The binder covered one face of a small T9SS type A sorting domain from a Bacteroidota bacterium, a patch of strands with an adjoining loop that carries exposed leucines. It was a nanobody of 113 residues, and both chains are numbered sequentially here, without an antibody numbering scheme.

Target: MVKIYPNPTHQNLTIEGDNLKTIRITDLLGREVFRKELQPKMSRQQIELPVLHSGVYLYTIHTINDTKSGKLLIE

Starting nanobody: QVQLQESGGGLVQPGGSLRLSCAASGTDFGLNLVGWYRQAPGKERELVASILGAEYIYYAESVEGRFTISRDNVKNTLYLQMNSLKPEDTAMYYCRDGITQSWGQGTQVTVSS

Modelled complex:
Amino acid sequence: MVKIYPNPTHQNLTIEGDNLKTIRITDLLGREVFRKELQPKMSRQQIELPVLHSGVYLYTIHTINDTKSGKLLIE
Amino acid sequence: QVQLQESGGGLVQPGGSLRLSCAASGTDFGLNLVGWYRQAPGKERELVASILGAEYIYYAESVEGRFTISRDNVKNTLYLQMNSLKPEDTAMYYCRDGITQSWGQGTQVTVSS
């Protein structure tokens, strides 16, 4: 089970889950605005996003077994 | 394995209408950024419209007011209603899945008198 918070966020994001490999963030134009390799042995990781325009984005988190996605609101 | 299949293209006169469909398997459109793109001969693919969730919709300026993107989560199908078609809308239309960045095979839309 993958959790991502806070949502909405300004730049700080915490990702919880097992076997985390990557996170991608995509804007509504389909452009990847952020990608980071995660540390699979850490079940909770904090990341700092670049400064992004306020709005809705798609996050995509890959694990060893799964892909989880959803809406990320940037304020 | 994601598979995307577009349909609904054809030949129409200027001012006509078409409705494109994109049926998906291996991905869930309801948790995804999905969109319609088009490519005219000799041009790069361009985004026409996208939808994320139920309520976050984008339209290219050239189609706003004429095209409507929608989806049916039960059928896992993306739609593009195209009204008031112009010759400039002639292109191969593709749907795209934002999670896997997969493309369908495309459906041809031709607008000519």

Every structure and binding outcome described here came from prediction rather than measurement.

At the start, the binder's Leu33 in CDR1 and Leu52 and Tyr56 in CDR2 gathered around target Leu28, while Ser50 hydrogen-bonded to its backbone. Framework Leu47 and CDR2 Tyr58 met target Leu29. The backbones of binder Leu31 and Ile99 hydrogen-bonded to target Ser69 and Arg24, respectively. Each round mutated the best design so far, the baseline, and was judged against it.

Round 1 changed tyrosine 56 to tryptophan and isoleucine 99 to leucine, giving a far worse predicted binder. Tyr56 had rested against target Leu28, Val56 and Lys71, and Ile99, in CDR3, against Leu58 and Ser69. The variant could not be placed reliably, so neither the larger ring nor the shifted branch could be singled out.

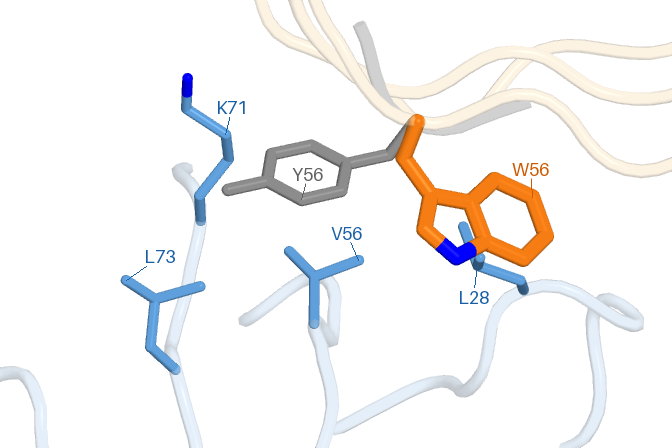
Tyrosine 56 to tryptophan, overlaid on the baseline pose near target Leu28, Val56 and Lys71, with the old side chain gray, the new one orange and target residues blue. Throughout, dashed lines are the polar contacts of just the one model drawn; the text goes by what most predictions agree on, which may be fewer bonds.

When leucine 52 to isoleucine was introduced in round 2, the predicted verdict was a large impairment. Leu52 had touched target Leu28, Val56, Tyr57, Leu58 and Lys71, and no dependable binding mode remained. Isoleucine is just as greasy but branches nearer the backbone, which suggested that shape mattered here.

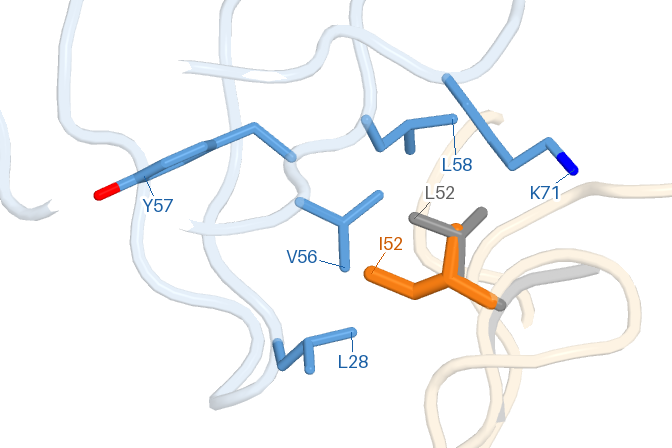
Leucine 52 to isoleucine, overlaid on the baseline pose beside target Leu28, Val56, Leu58 and Lys71.

With leucine 52 to tyrosine and isoleucine 99 to threonine in round 3, binding was predicted to be severely compromised. The model found no convincing arrangement. Threonine put a hydroxyl where Ile99 had met target Leu58, a plausible cost, but the new ring at 52 left the blame unresolved.

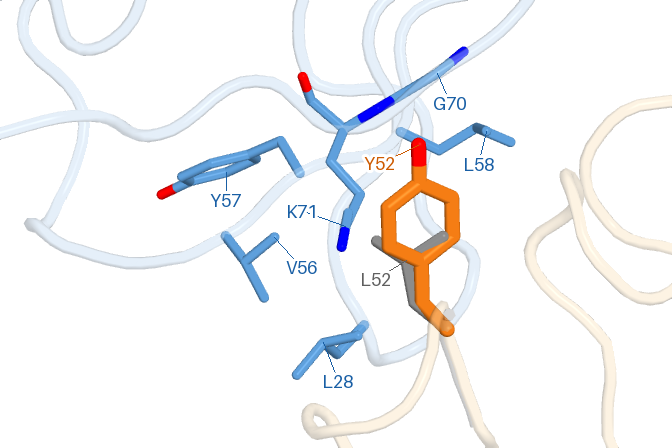
Leucine 52 to tyrosine, overlaid on the baseline pose near target Leu28, Leu58 and Lys71.

In round 4 the binder acquired tyrosine 56 to alanine and tyrosine 58 to isoleucine, and the modelled complex was far less stable. Its geometry was too uncertain to read. Losing both rings presumably stripped cover from target Leu28, Leu29 and Val56.

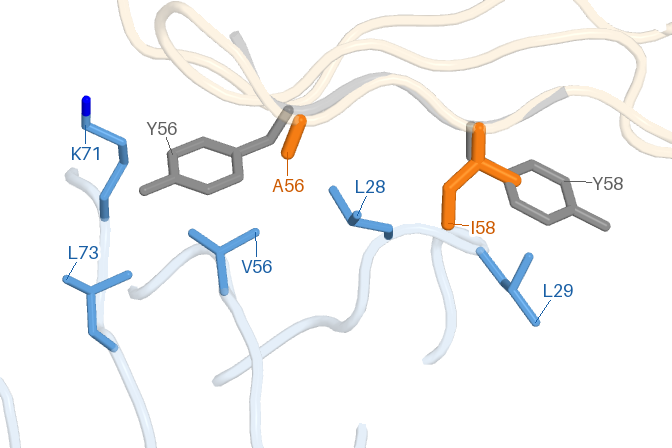
Tyrosine 56 to alanine and tyrosine 58 to isoleucine, overlaid on the baseline pose by target Leu28, Leu29 and Val56.

Round 5 paired leucine 52 to tyrosine with glycine 98 to valine: a better binder, by prediction. Tyr52 lay against target Leu58 and Lys71. Where Gly98 had only grazed Arg24 and Leu58, Val98 made a backbone hydrogen bond to Arg24 and leaned on Thr26 and Gly30. Binder Arg96 gained a hydrogen bond to the Gly30 backbone and Gln101 reached Arg24, although Leu31 lost its bond to Ser69 and Tyr56 left Lys71.

CDR3 seemed better seated, but the credit could not be divided. Tyrosine was evidently acceptable at 52 in this setting, casting some suspicion on the threonine of round 3. Both mutations entered the baseline.

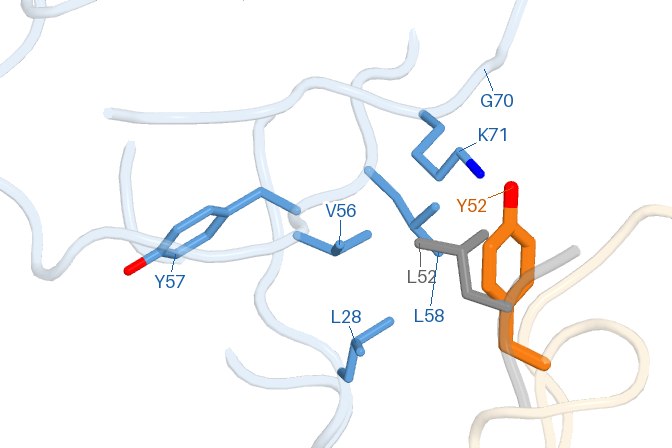
Leucine 52 to tyrosine, shown with target Leu28, Leu58 and Lys71.

For valine 98 to isoleucine, in round 6, the computed verdict was impairment. Ile98 kept the contact with target Gly30 but lost Thr26 and the backbone bond to Arg24. Binder Arg96 also let go of Gly30, and Ile99 of Ser69. The extra carbon may have nudged CDR3 out of a close fit.

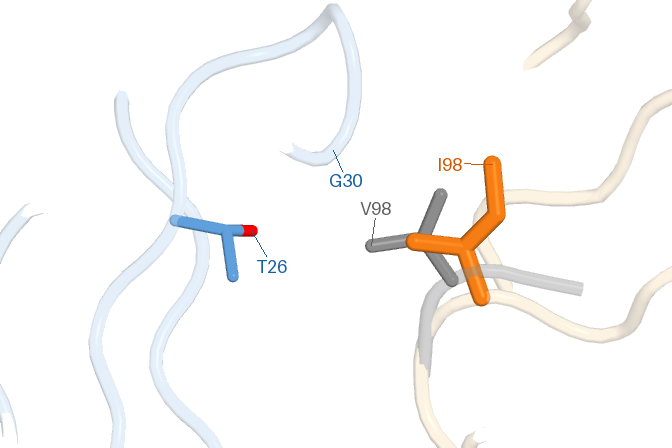
Valine 98 to isoleucine, beside target Thr26 and Gly30.

Round 7 made tyrosine 52 to valine and arginine 96 to glycine, and predicted binding suffered badly. The mutations removed the ring lying on target Leu58 and Lys71 and the side chain bonded to the Gly30 backbone. With no trustworthy placement, either loss could have been responsible.

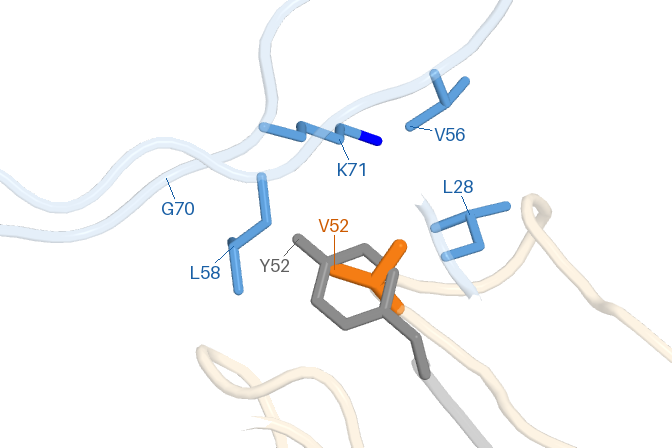
Tyrosine 52 to valine, near target Leu28, Leu58 and Lys71.

Given isoleucine 99 to valine in round 8, the complex was predicted to be more stable. Val99 kept the backbone bond to target Arg24 and the contacts with Leu58 and Ser69. Elsewhere, framework Tyr37 gained a hydrogen bond to the backbone of target Leu29, and Tyr52 to that of Lys71. The smaller side chain perhaps let the whole binder settle. Val99 was carried forward.

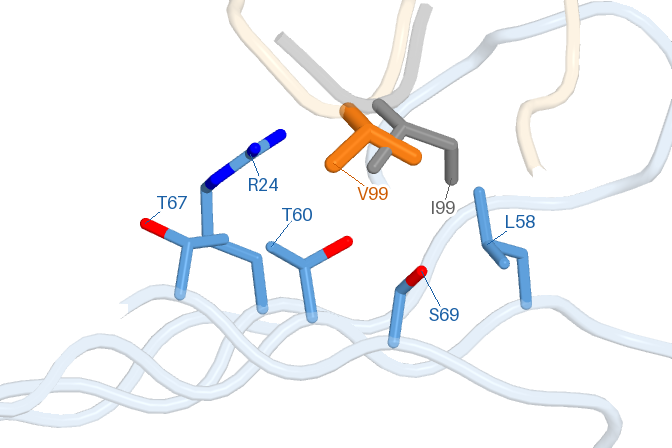
Isoleucine 99 to valine, among target Arg24, Leu58 and Ser69.

Round 9, leucine 33 to glutamine with tyrosine 58 to methionine, gave a much poorer binder in the model. Leu33 had touched target Leu28 and Leu58; Gln33 kept Leu58 and hydrogen-bonded to Thr26 and the backbones of Asp27 and Leu28. Met58 retained Leu29 and added Leu28. However, binder Tyr52 lost Leu28 and Val99 lost Leu58. The new polar bonds apparently did not repay the disturbed hydrophobic fit.

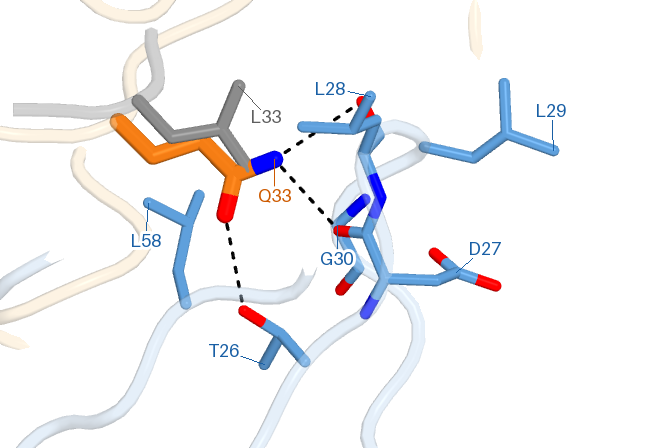
Leucine 33 to glutamine, with target Thr26, Asp27, Leu28 and Leu58.

When round 10 introduced leucine 33 to tyrosine and tyrosine 56 to serine, the prediction was a severe impairment. No credible complex emerged. A ring might have crowded target Leu28 and Leu58, while serine was probably too short to cover Leu28 and Val56.

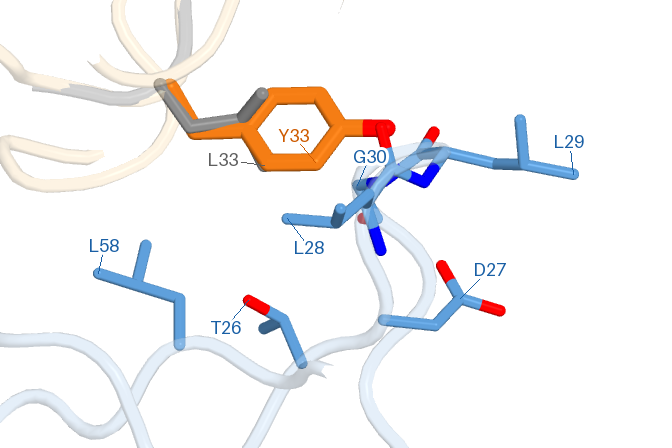
Leucine 33 to tyrosine, overlaid on the baseline pose by target Thr26, Leu28 and Leu58.

With tyrosine 56 to serine and tyrosine 58 to asparagine in round 11, binding was expected to be greatly weakened. The binder's position became uncertain. As in round 4, both rings were gone, and small polar groups seemed poor partners for target Leu28, Leu29 and Val56.

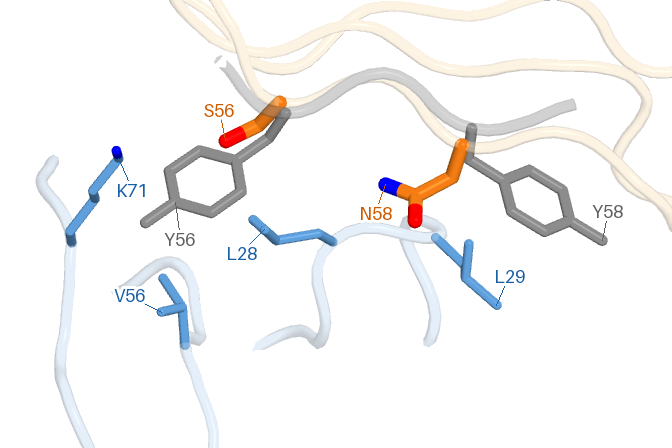
Tyrosine 56 to serine and tyrosine 58 to asparagine, near target Leu28, Leu29 and Val56.

In round 12 the binder took on leucine 33 to glycine and tyrosine 56 to histidine, leaving a far less stable predicted complex. It had no well-defined orientation. Glycine offered nothing to target Leu28 and Leu58, and histidine was a smaller, more polar cover for Val56, but their effects were inseparable.

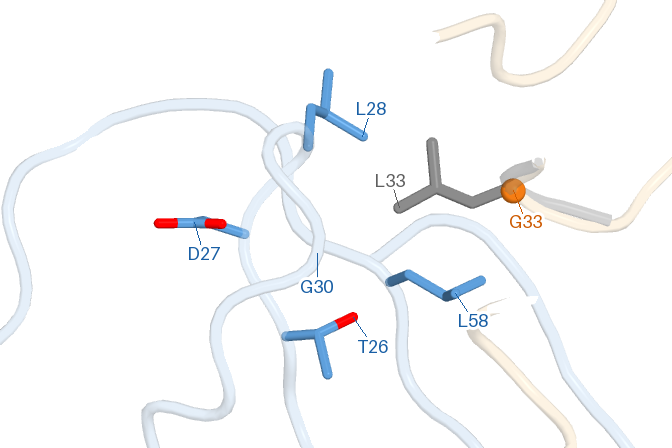
Leucine 33 to glycine, overlaid on the baseline pose near target Leu28 and Leu58.

Round 13 combined asparagine 32 to phenylalanine with leucine 33 to isoleucine: a far worse binder, as modelled. Asn32, in CDR1, had only brushed target Ser69, while Leu33 had sat against Leu28 and Leu58. The variant could not be docked with any assurance, and either added bulk or altered branching might have explained it.

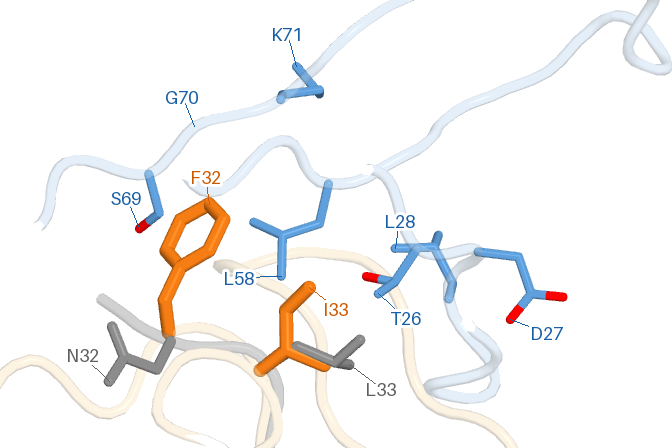
Asparagine 32 to phenylalanine and leucine 33 to isoleucine, overlaid on the baseline pose by target Leu28, Leu58 and Ser69.

For leucine 33 to alanine alone, in round 14, the predicted verdict was a large impairment. Trimming this one side chain was enough to lose a reliable binding mode, probably because a methyl group could not reach both target Leu28 and Leu58.

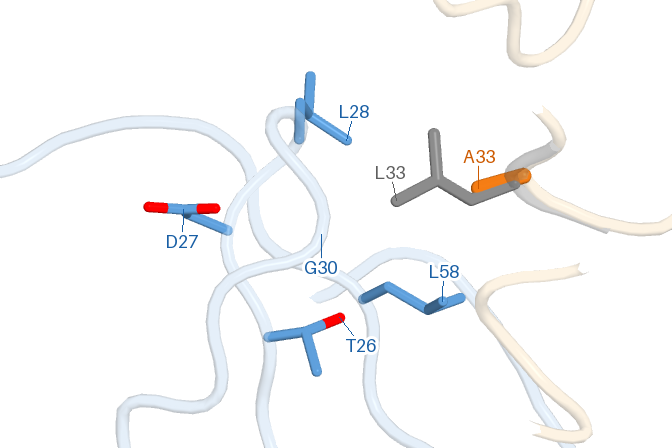
Leucine 33 to alanine, overlaid on the baseline pose beside target Leu28 and Leu58.

With tyrosine 56 to phenylalanine in round 15, modelled binding was compromised. Phe56 still covered target Leu28 and Val56, but binder Tyr52 traded its hydrogen bond to the Lys71 backbone for simple contact with that residue. The missing hydroxyl had made no identified bond to the target, so its contribution may have been indirect.

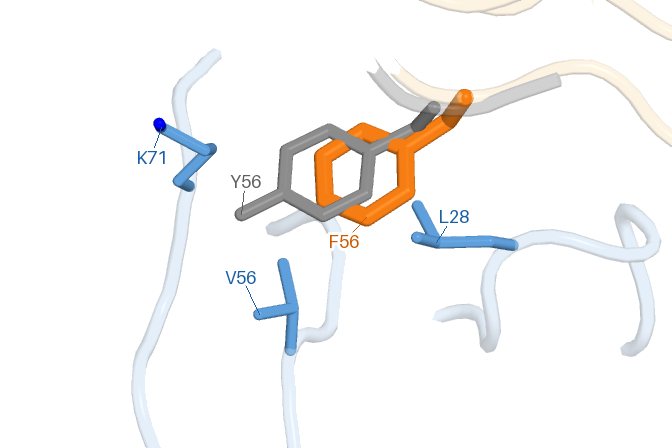
Tyrosine 56 to phenylalanine, with target Leu28, Val56 and Lys71.

Once the binder acquired leucine 33 to isoleucine by itself in round 16, the computed complex was far less stable. Again it could not be positioned convincingly, so round 13 had not needed the phenylalanine to go badly. Target Leu28 and Leu58 seemed to require leucine's shape as well as its hydrophobicity.

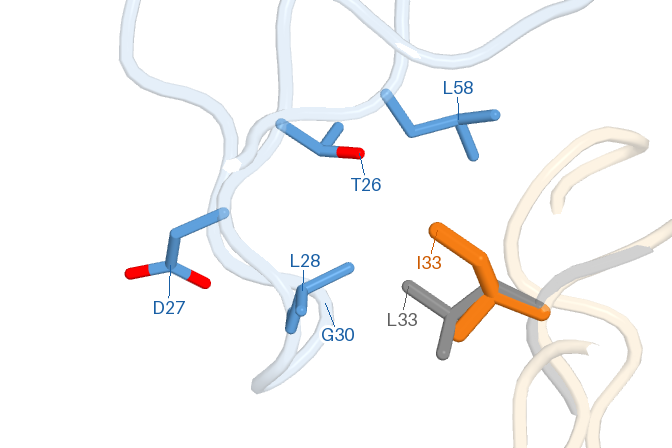
Leucine 33 to isoleucine, overlaid on the baseline pose near target Thr26, Leu28 and Leu58.

Round 17, leucine 33 to lysine with valine 98 to isoleucine, produced a far worse predicted binder. No arrangement was trustworthy. Lysine would have brought a charge against target Leu28 and Leu58, and Ile98 had already cost contacts with Arg24 and Thr26, so both probably contributed.

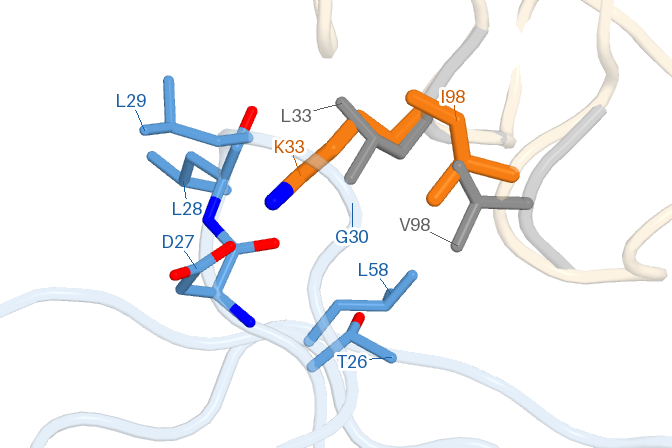
Leucine 33 to lysine and valine 98 to isoleucine, overlaid on the baseline pose by target Thr26, Leu28, Gly30 and Leu58.

When round 18 introduced phenylalanine 29 to leucine and glutamine 101 to glutamate, the predicted verdict was improvement. Binder position 29, in CDR1, had no consistent target contact before or after. In CDR3, Gln101 had touched target Arg24 and hydrogen-bonded to Arg35; Glu101 formed salt bridges with both. These apparently outweighed its proximity to the like-charged target Glu32 and the loss of the bond from Tyr52 to the Lys71 backbone. Charge pairing was the likelier explanation, though it was not tested alone. Both mutations joined the baseline.

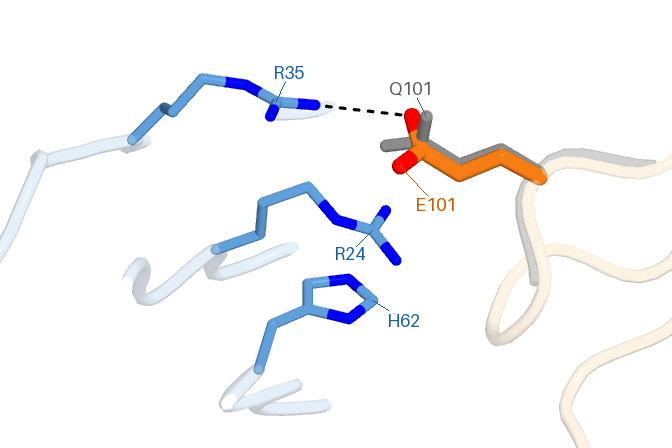
Glutamine 101 to glutamate, beside target Arg24 and Arg35.

With tyrosine 52 to isoleucine in round 19, binding was predicted to be badly compromised. Ile52 kept target Leu28, Leu58 and Lys71 and even added Val56. Yet binder Tyr37 lost its bond to the Leu29 backbone, and Val98 shifted onto Leu58, giving up Gly30 and its bond to Arg24. Echoing round 2, isoleucine here seemed to unsettle the wider interface.

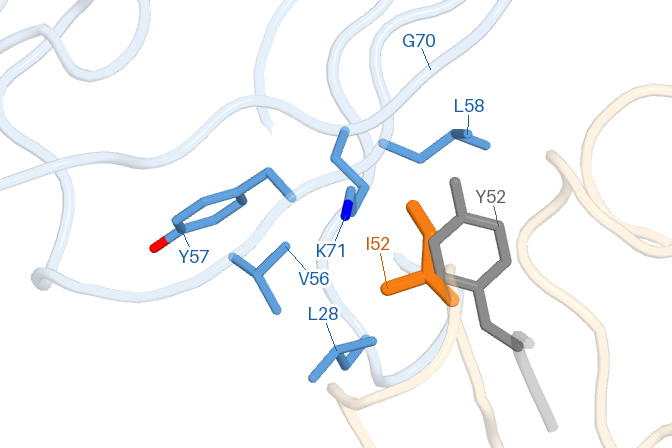
Tyrosine 52 to isoleucine, among target Leu28, Val56, Leu58 and Lys71.

The best design was therefore that of round 18, carrying phenylalanine 29 to leucine, leucine 52 to tyrosine, glycine 98 to valine, isoleucine 99 to valine and glutamine 101 to glutamate. It was predicted to bind far better than the start, with moderate confidence in its interface.

Final nanobody: QVQLQESGGGLVQPGGSLRLSCAASGTDLGLNLVGWYRQAPGKERELVASIYGAEYIYYAESVEGRFTISRDNVKNTLYLQMNSLKPEDTAMYYCRDVVTESWGQGTQVTVSS

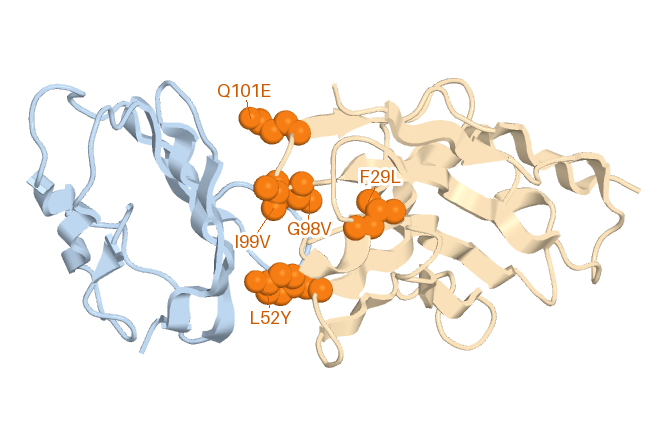
The final complex, with the target pale blue, the binder pale orange and side chains that differ from the start as orange spheres.

The predictions favored a closely fitted hydrophobic cover over target Leu28, Leu29, Val56 and Leu58. On the binder, that meant leucine at 33, tyrosine at 52 (or leucine, in the starting context) and tyrosine at 56. Leu47 and Tyr58 covered target Leu29, though neither was tested alone. Binder Tyr37, Ser50 and Arg96 hydrogen-bonded to the backbone of the same target loop. In CDR3, the models preferred valine to isoleucine at 98 and 99, with both backbones bonded to target Arg24, and appeared to favor an acid at 101 facing Arg24 and Arg35.

They disfavored every replacement tried at 33 and 56, isoleucine or valine at 52, and removing the rings at 56 and 58 together. Extra local contacts were no guarantee of better predicted binding when they came at the expense of the fit elsewhere.